Interviewer: The starting design is a 94-residue minibinder against the plasmid maintenance system killer protein from Kingella.

Target: MQVNFKNDYLRLLFCDKYFQGDLGVRATQSYRFAVQYILSAHSLNDLHAAAFLNLSNQSPYSVKIDQKHRLALEIDAEGQIHLIDIIKAES

Starting design: ESEEELLKKYNITKEDIEELKKEIKKKIGKDDVIVNAKLAKVFSDGKEYLGLLIYPDDPDLMPKYGYFILIDEDITLKEAKERQKWPFGEDLNQ

Predicted starting complex, target first:
């Protein structure tokens, strides 16, 4: 699926190995895994089928990064994924 | 633009892609793993970026062994690959 990063922080965190975000190394790796999987997916159904993403069932959508973080996203009418922010997971 | 036109524009050959697939198979330690390669467009701040996504077909292996290489018109694919240190958990280019 096509991905739009809302801001340069999210893009650099995914694309630039030298970029130091405010996540730890493991959380950054998990974020990159999630974005890679979204890029490889063909439809929203593929994202729902991926148990490790734990995609929320309705808007506002989010996917699991780790125990402490989720990635908030939106899906537009063309099916493009807009990555919004990394948010804290509620326990 | 078609995937073939984009690969030609950025001087990316089928041999380049097969070499990257071999590296993933070697890191996994299994020759029979199917590895996919896909051009993916990403957008940020109204700007379009092109990447080469290379990943094992097995969803249990994809998080650890997949690559996303941001393609740049002014560098080789090998140079672009070195910018992607974190292929999801380990540095494959130690």
């Amino acid at each position: 699926m096509q991905v739009n990063f809302k801001n340069d922080y999210l893009r650099l965190l995914f694309c630039d190995k030298y970029f130091q975000g405010d996540l730890g190394v493991r959380a950054t790796q998990s974020y990159r895994f999630a974005v890679q999987y979204i890029l490889s997916a063909h439809s929203l159904n593929d994202l729902h089928a991926a148990a490790f993403l734990n995609l929320s069932n309705q808007s506002p959508y989010s996917v699991k990064i780790d125990q402490k973080h989720r990635l908030a996203l939106e899906i537009d009418a063309e099916g493009q994924i807009h990555l919004i922010d990394i948010i804290k997971a509620e326990s | 633009e078609s995937e073939e036109e984009l690969l030609k524009k950025y001087n990316i050959t089928k041999e380049d892609i097969e070499e990257l697939k071999k590296e993933i198979k070697k890191k996994i330690g299994k020759d029979d793993v199917i590895v996919n390669a896909k051009l993916a467009k990403v957008f940020s701040d109204g700007k379009e970026y092109l990447g080469l996504l290379i990943y094992p077909d097995d969803p249990d292996l994809m998080p650890k062994y997949g690559y996303f290489i941001l393609i740049d018109e002014d560098i080789t694919l090998k140079e672009a690959k070195e910018r992607q240190k974190w292929p999801f958990g380990e540095d494959l280019n130690q």

How does it sit?

Designer: Every structure here is computed, and each replacement's effect is inferred from the predicted interface rather than measured. The binder's first strand pairs with a target strand, F43 making backbone hydrogen bonds to target V3 and F5. Binder L53, M62, P63 and F68 cover a helical surface that includes target F14, F33, Q36 and L39, while the loop carrying W86 and F88 lies against target R32 and F33.

Interviewer: What does S44Q+K85D do?

Designer: Predicted affinity holds steady. Q44 keeps serine's hydrogen bonds to target D8 and R11 and reaches N7, while D85 largely lets go of target K17. The start remains the working design, which changes only when predicted affinity increases.

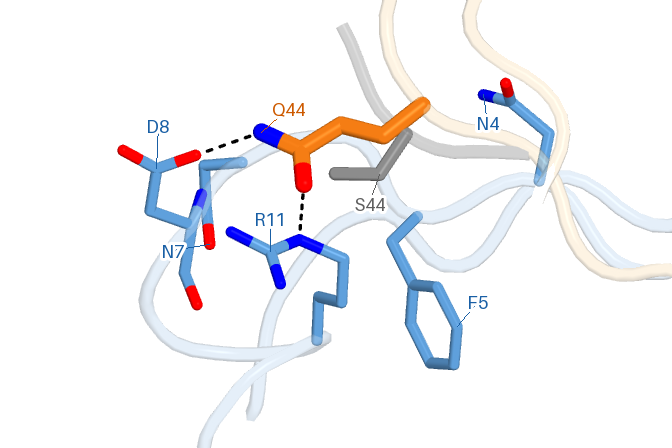
S44Q, with the old side chain gray, the new one orange, and target residues including N7, D8 and R11 blue. In every panel, a dashed line is a polar contact in that particular model; some don't hold up in repeat predictions, and the text doesn't count them.

Interviewer: And V42P+F43S+M62R?

Designer: Predicted affinity decreases sharply. The original residues touch target F5, N4 and Y37, among others, but the variant has no reliable placement. Proline may distort the pairing strand, though its effect isn't isolated.

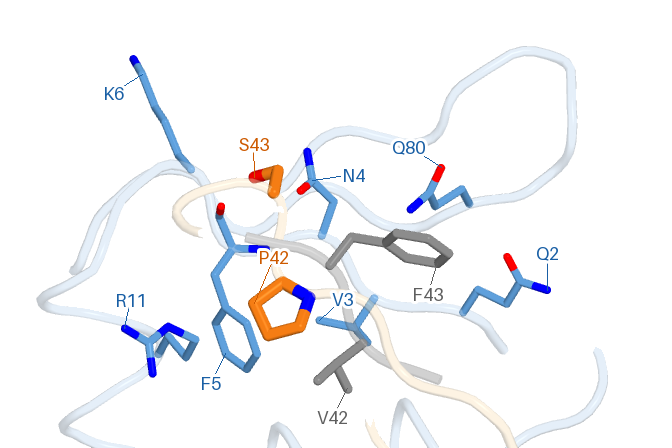
V42P+F43S overlaid on the earlier pose, near target V3, N4 and F5.

Interviewer: What about L53V+F88H?

Designer: Predicted affinity is essentially unchanged. The shorter V53 withdraws from target Q36, L39 and S40, and H88 only grazes target F33. New hydrogen bonds elsewhere, including binder D45 to target F5, may compensate.

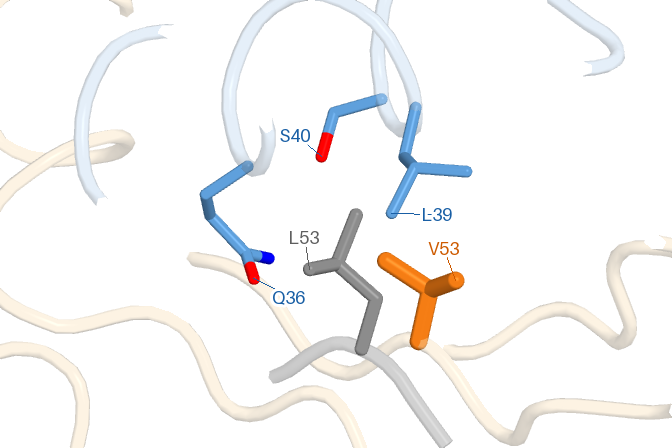
L53V beside target Q36, L39 and S40.

Interviewer: How does Y49H+I54R+L70K fare?

Designer: It decreases predicted affinity and leaves the pose uncertain. Originally Y49 rests on target R11, L70 skims target C15, and I54 has no consistent partner. Putting charges at two hydrophobic strand positions might unsettle the binder's fold.

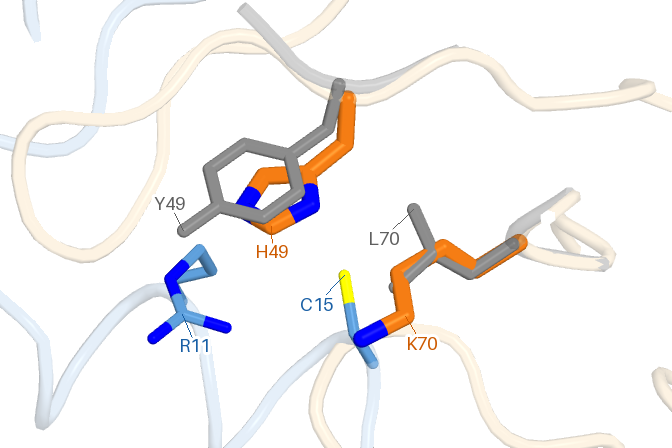
Y49H+L70K superimposed on the earlier pose, with target R11 and C15.

Interviewer: What comes of F43I+F88Y?

Designer: There is no real change in predicted affinity. I43 preserves the pairing with target V3 and F5, plausibly because backbone hydrogen bonds need no aromatic ring. Y88 trades target F33 and Q36 for R32.

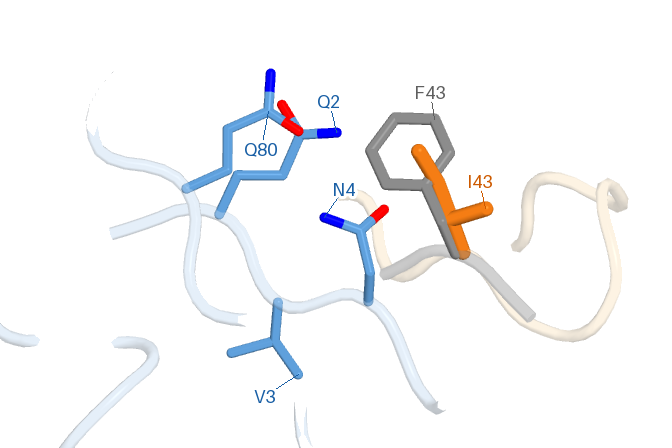
F43I near target V3 and N4.

Interviewer: And D45Y+F68M+F88E?

Designer: This step brings a large decrease in predicted affinity. It removes a like-charge pairing with target D8, but also the rings lying against target F14, L39, F33 and Q36. Without a dependable pose, the contacts cannot identify the cause.

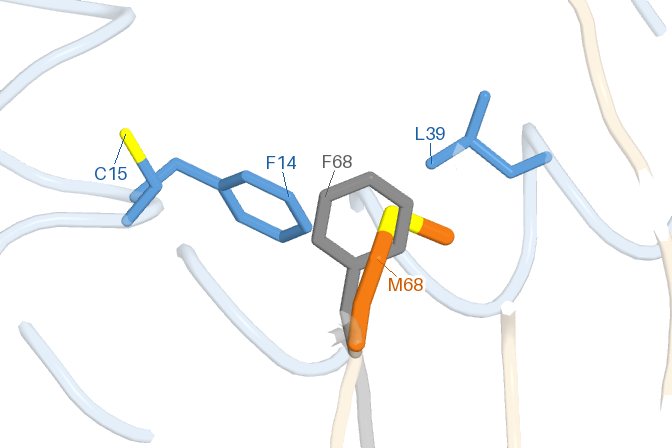
F68M with target F14, C15 and L39.

Interviewer: What happens with V42L+F43Q+F68V?

Designer: Predicted affinity decreases. Strand pairing survives, L42 adds target V3, and V68 adds target Q36. However, binder K38, Y55 and M62 lose contacts with target L39, S40 and Y37 respectively, suggesting a poorer fit along that helix.

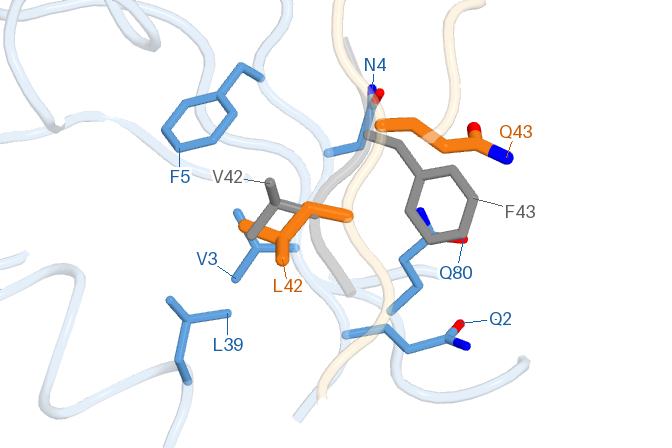
V42L+F43Q beside target V3, N4, F5 and L39.

Interviewer: How about L53H+P87M+F88Y?

Designer: Predicted affinity stays about level. H53 hydrogen-bonds to target Q36 but gives up L39 and S40. M87 meets target K17, Y88 leaves target F33 and Q36, and binder E82 and Q84 lose hydrogen bonds. Gains and losses may cancel.

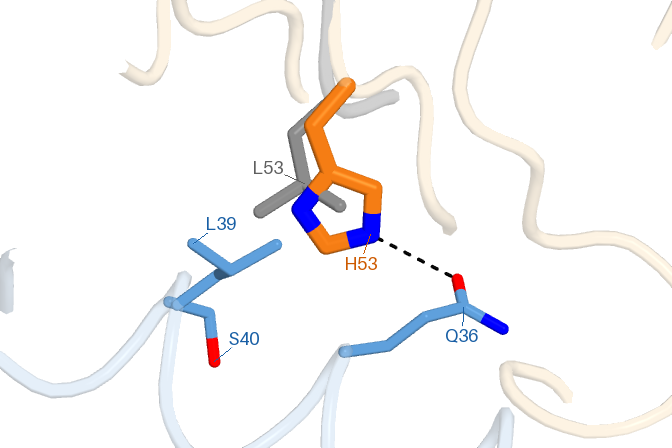
L53H with target Q36, L39 and S40.

Interviewer: And K64E+F88Y?

Designer: Predicted affinity hardly moves. Position 64 has no lasting target contact with either charge. Y88 loses phenylalanine's contacts with target F33 and Q36, suggesting they are dispensable.

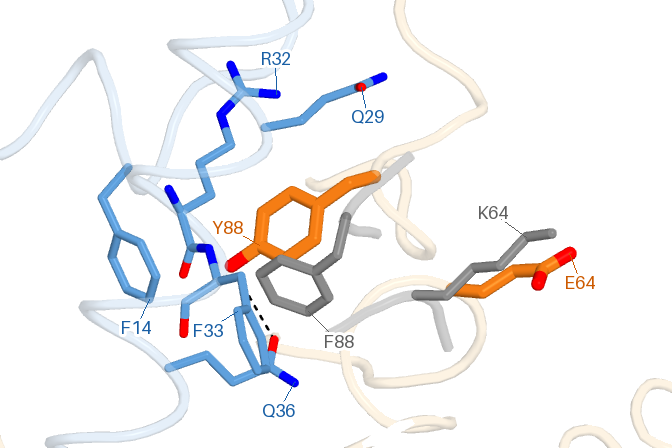
K64E+F88Y with target R32, F33 and Q36.

Interviewer: What does K41D+R83M give?

Designer: A decrease in predicted affinity, with no trustworthy pose. K41 only brushes target Q2, V3 and L39, as R83 does target D16 and K17, so direct contacts explain little. Losing two positive charges may matter.

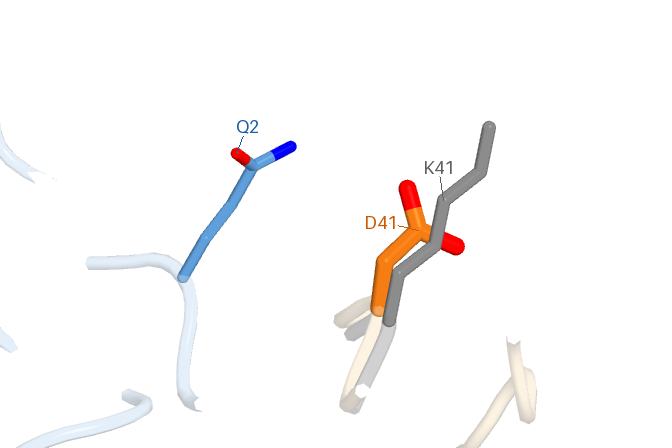
K41D near target Q2.

Interviewer: What about A40F+S44R?

Designer: Predicted affinity decreases steeply, and the binder's placement becomes unclear. Phenylalanine may be too bulky where A40 just reaches target L39. Arginine could also repel target R11, which serine hydrogen-bonds to. Neither replacement is tested alone.

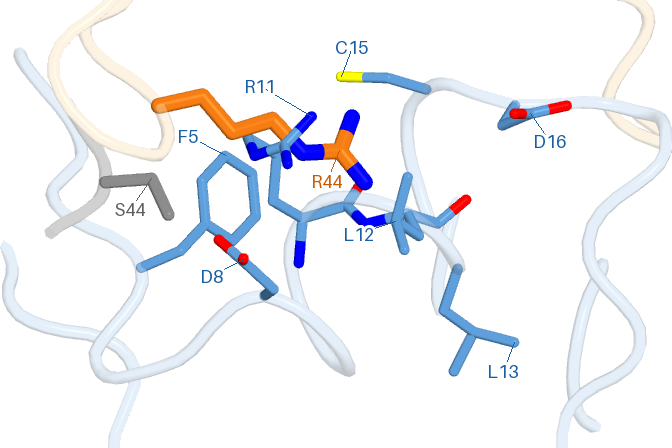
S44R laid over the earlier pose, near target F5, D8 and R11.

Interviewer: How does P63Y+E82D+P87H fare?

Designer: Predicted affinity increases, making this the working design. Where proline touches only target F33, Y63 also reaches Q29 and S30, hydrogen-bonding with both. D82 retains the backbone bond to target K17, and H87 has no stable partner. The broader coverage by tyrosine may help, but the three replacements arrive together.

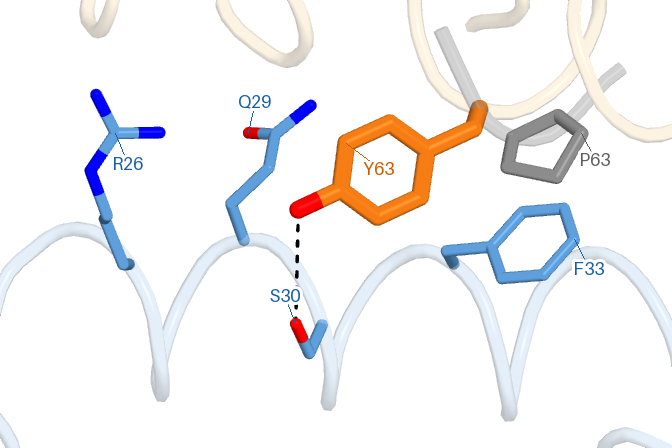
P63Y beside target Q29, S30 and F33.

Interviewer: And L53V+F68S?

Designer: This increases predicted affinity, and both replacements carry forward. V53 keeps target Q36 and L39 while dropping S40. S68 leaves target L39, stays against F14 and hydrogen-bonds to Q36. Binder K41 also gains backbone pairing with target V3. Smaller side chains may let the sheet settle while satisfying the glutamine's amide. L53V brings no predicted gain alongside F88H, so context or S68 probably matters.

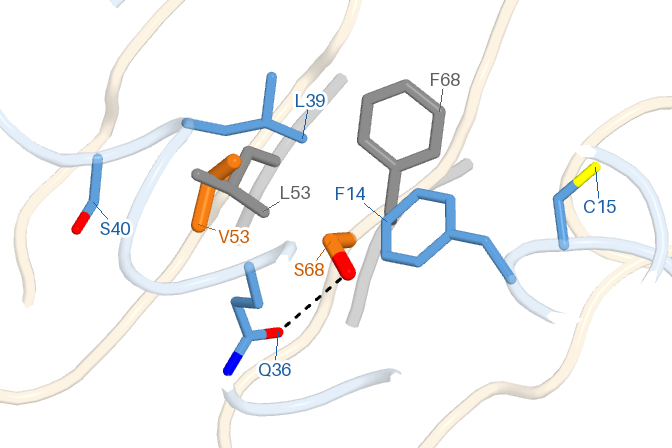
L53V+F68S with target F14, Q36 and L39.

Interviewer: What follows from F43Y+Y63D+L70V?

Designer: Predicted affinity decreases. Y43 maintains the strand pairing, but V70 loses leucine's contact with target R11. Y63, by now touching only target F33, becomes an aspartate, whose charge probably suits that ring less well.

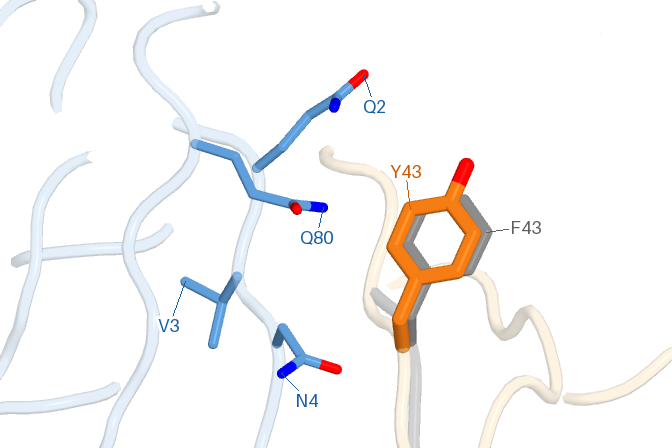
F43Y near target V3 and N4.

Interviewer: And S44F+F88L?

Designer: Predicted affinity is much the same, so neither is kept. F44 exchanges a hydrogen bond to target R11 for added packing against N7 and D8. L88 loses touch with target Q29 and R32, again suggesting a tolerant position.

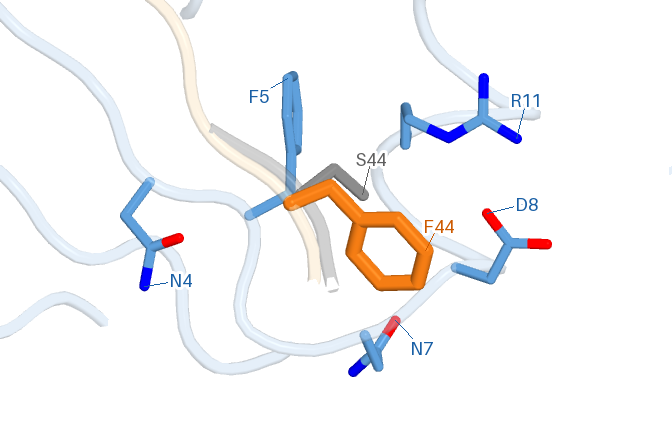
S44F beside target N7, D8 and R11.

Interviewer: What does F43W+Y67P+L70M do?

Designer: It greatly decreases predicted affinity, which the contacts don't explain. W43 keeps the pairing and adds target Q2 and Q80, M70 adds target F5, and position 67 still skims target Q36. Proline might strain the binder's third strand.

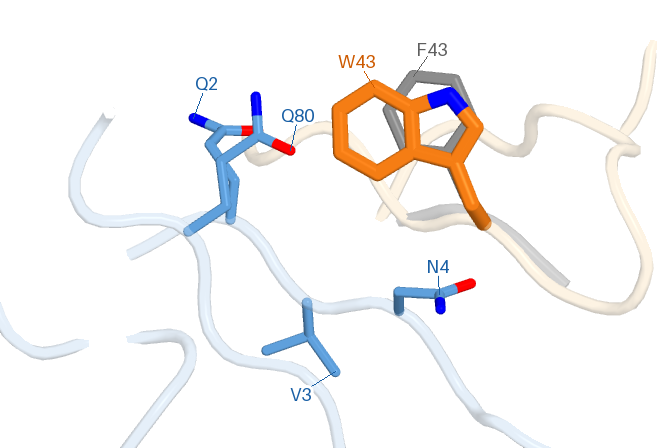
F43W with target Q2, N4 and Q80.

Interviewer: How about K38S+Y63F+H87Y?

Designer: Predicted affinity increases, and all three join the working design. S38 stays against target S40, and F63 against target F33, a contact that needs no hydroxyl. Unlike histidine, Y87 has a backbone hydrogen bond with target Q29. Binder A40, R83 and Q84 gain contacts while M62 loses some, so the benefit may come from a broader adjustment.

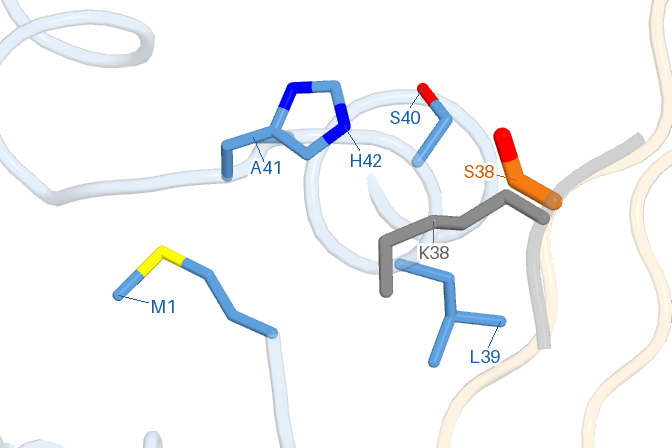
K38S near target L39, S40 and A41.

Interviewer: Which design comes out best overall?

Designer: That one, with a confidently modelled interface and a large increase in predicted affinity over the start. It carries K38S+L53V+P63F+F68S+E82D+P87Y.

Final design: ESEEELLKKYNITKEDIEELKKEIKKKIGKDDVIVNASLAKVFSDGKEYLGLVIYPDDPDLMFKYGYSILIDEDITLKEAKDRQKWYFGEDLNQ

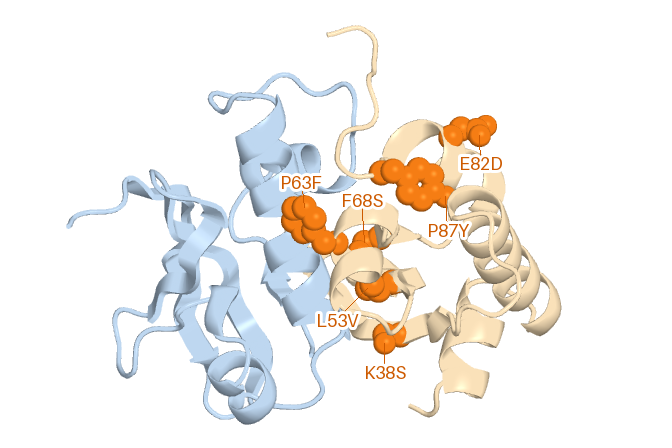
The final complex, with the target pale blue, the binder pale orange and side chains that differ from the start as orange spheres.

Interviewer: What does this target want from a binder?

Designer: The predictions favor a strand whose backbone at 41 and 43 pairs with target V3 and F5, with phenylalanine or isoleucine acceptable at 43. Against the helices, they favor valine at 53 by target L39, an aromatic ring at 63 on target F33, a small polar serine at 68 bonding to target Q36, and leucine at 70 over target F14 and C15. Further along, binder R83 forms a salt bridge with target D16, W86 lies against target V25 and R32, and the neighbouring stretch makes backbone hydrogen bonds with target K17 and Q29.

Binder positions 44 and 88 accept several side chains. The predictions argue against strand prolines, new charges at 54, 63 or 70, losing K41 and R83 together, and combining bulk at 40 with arginine at 44, though each warning comes from replacements made in combination.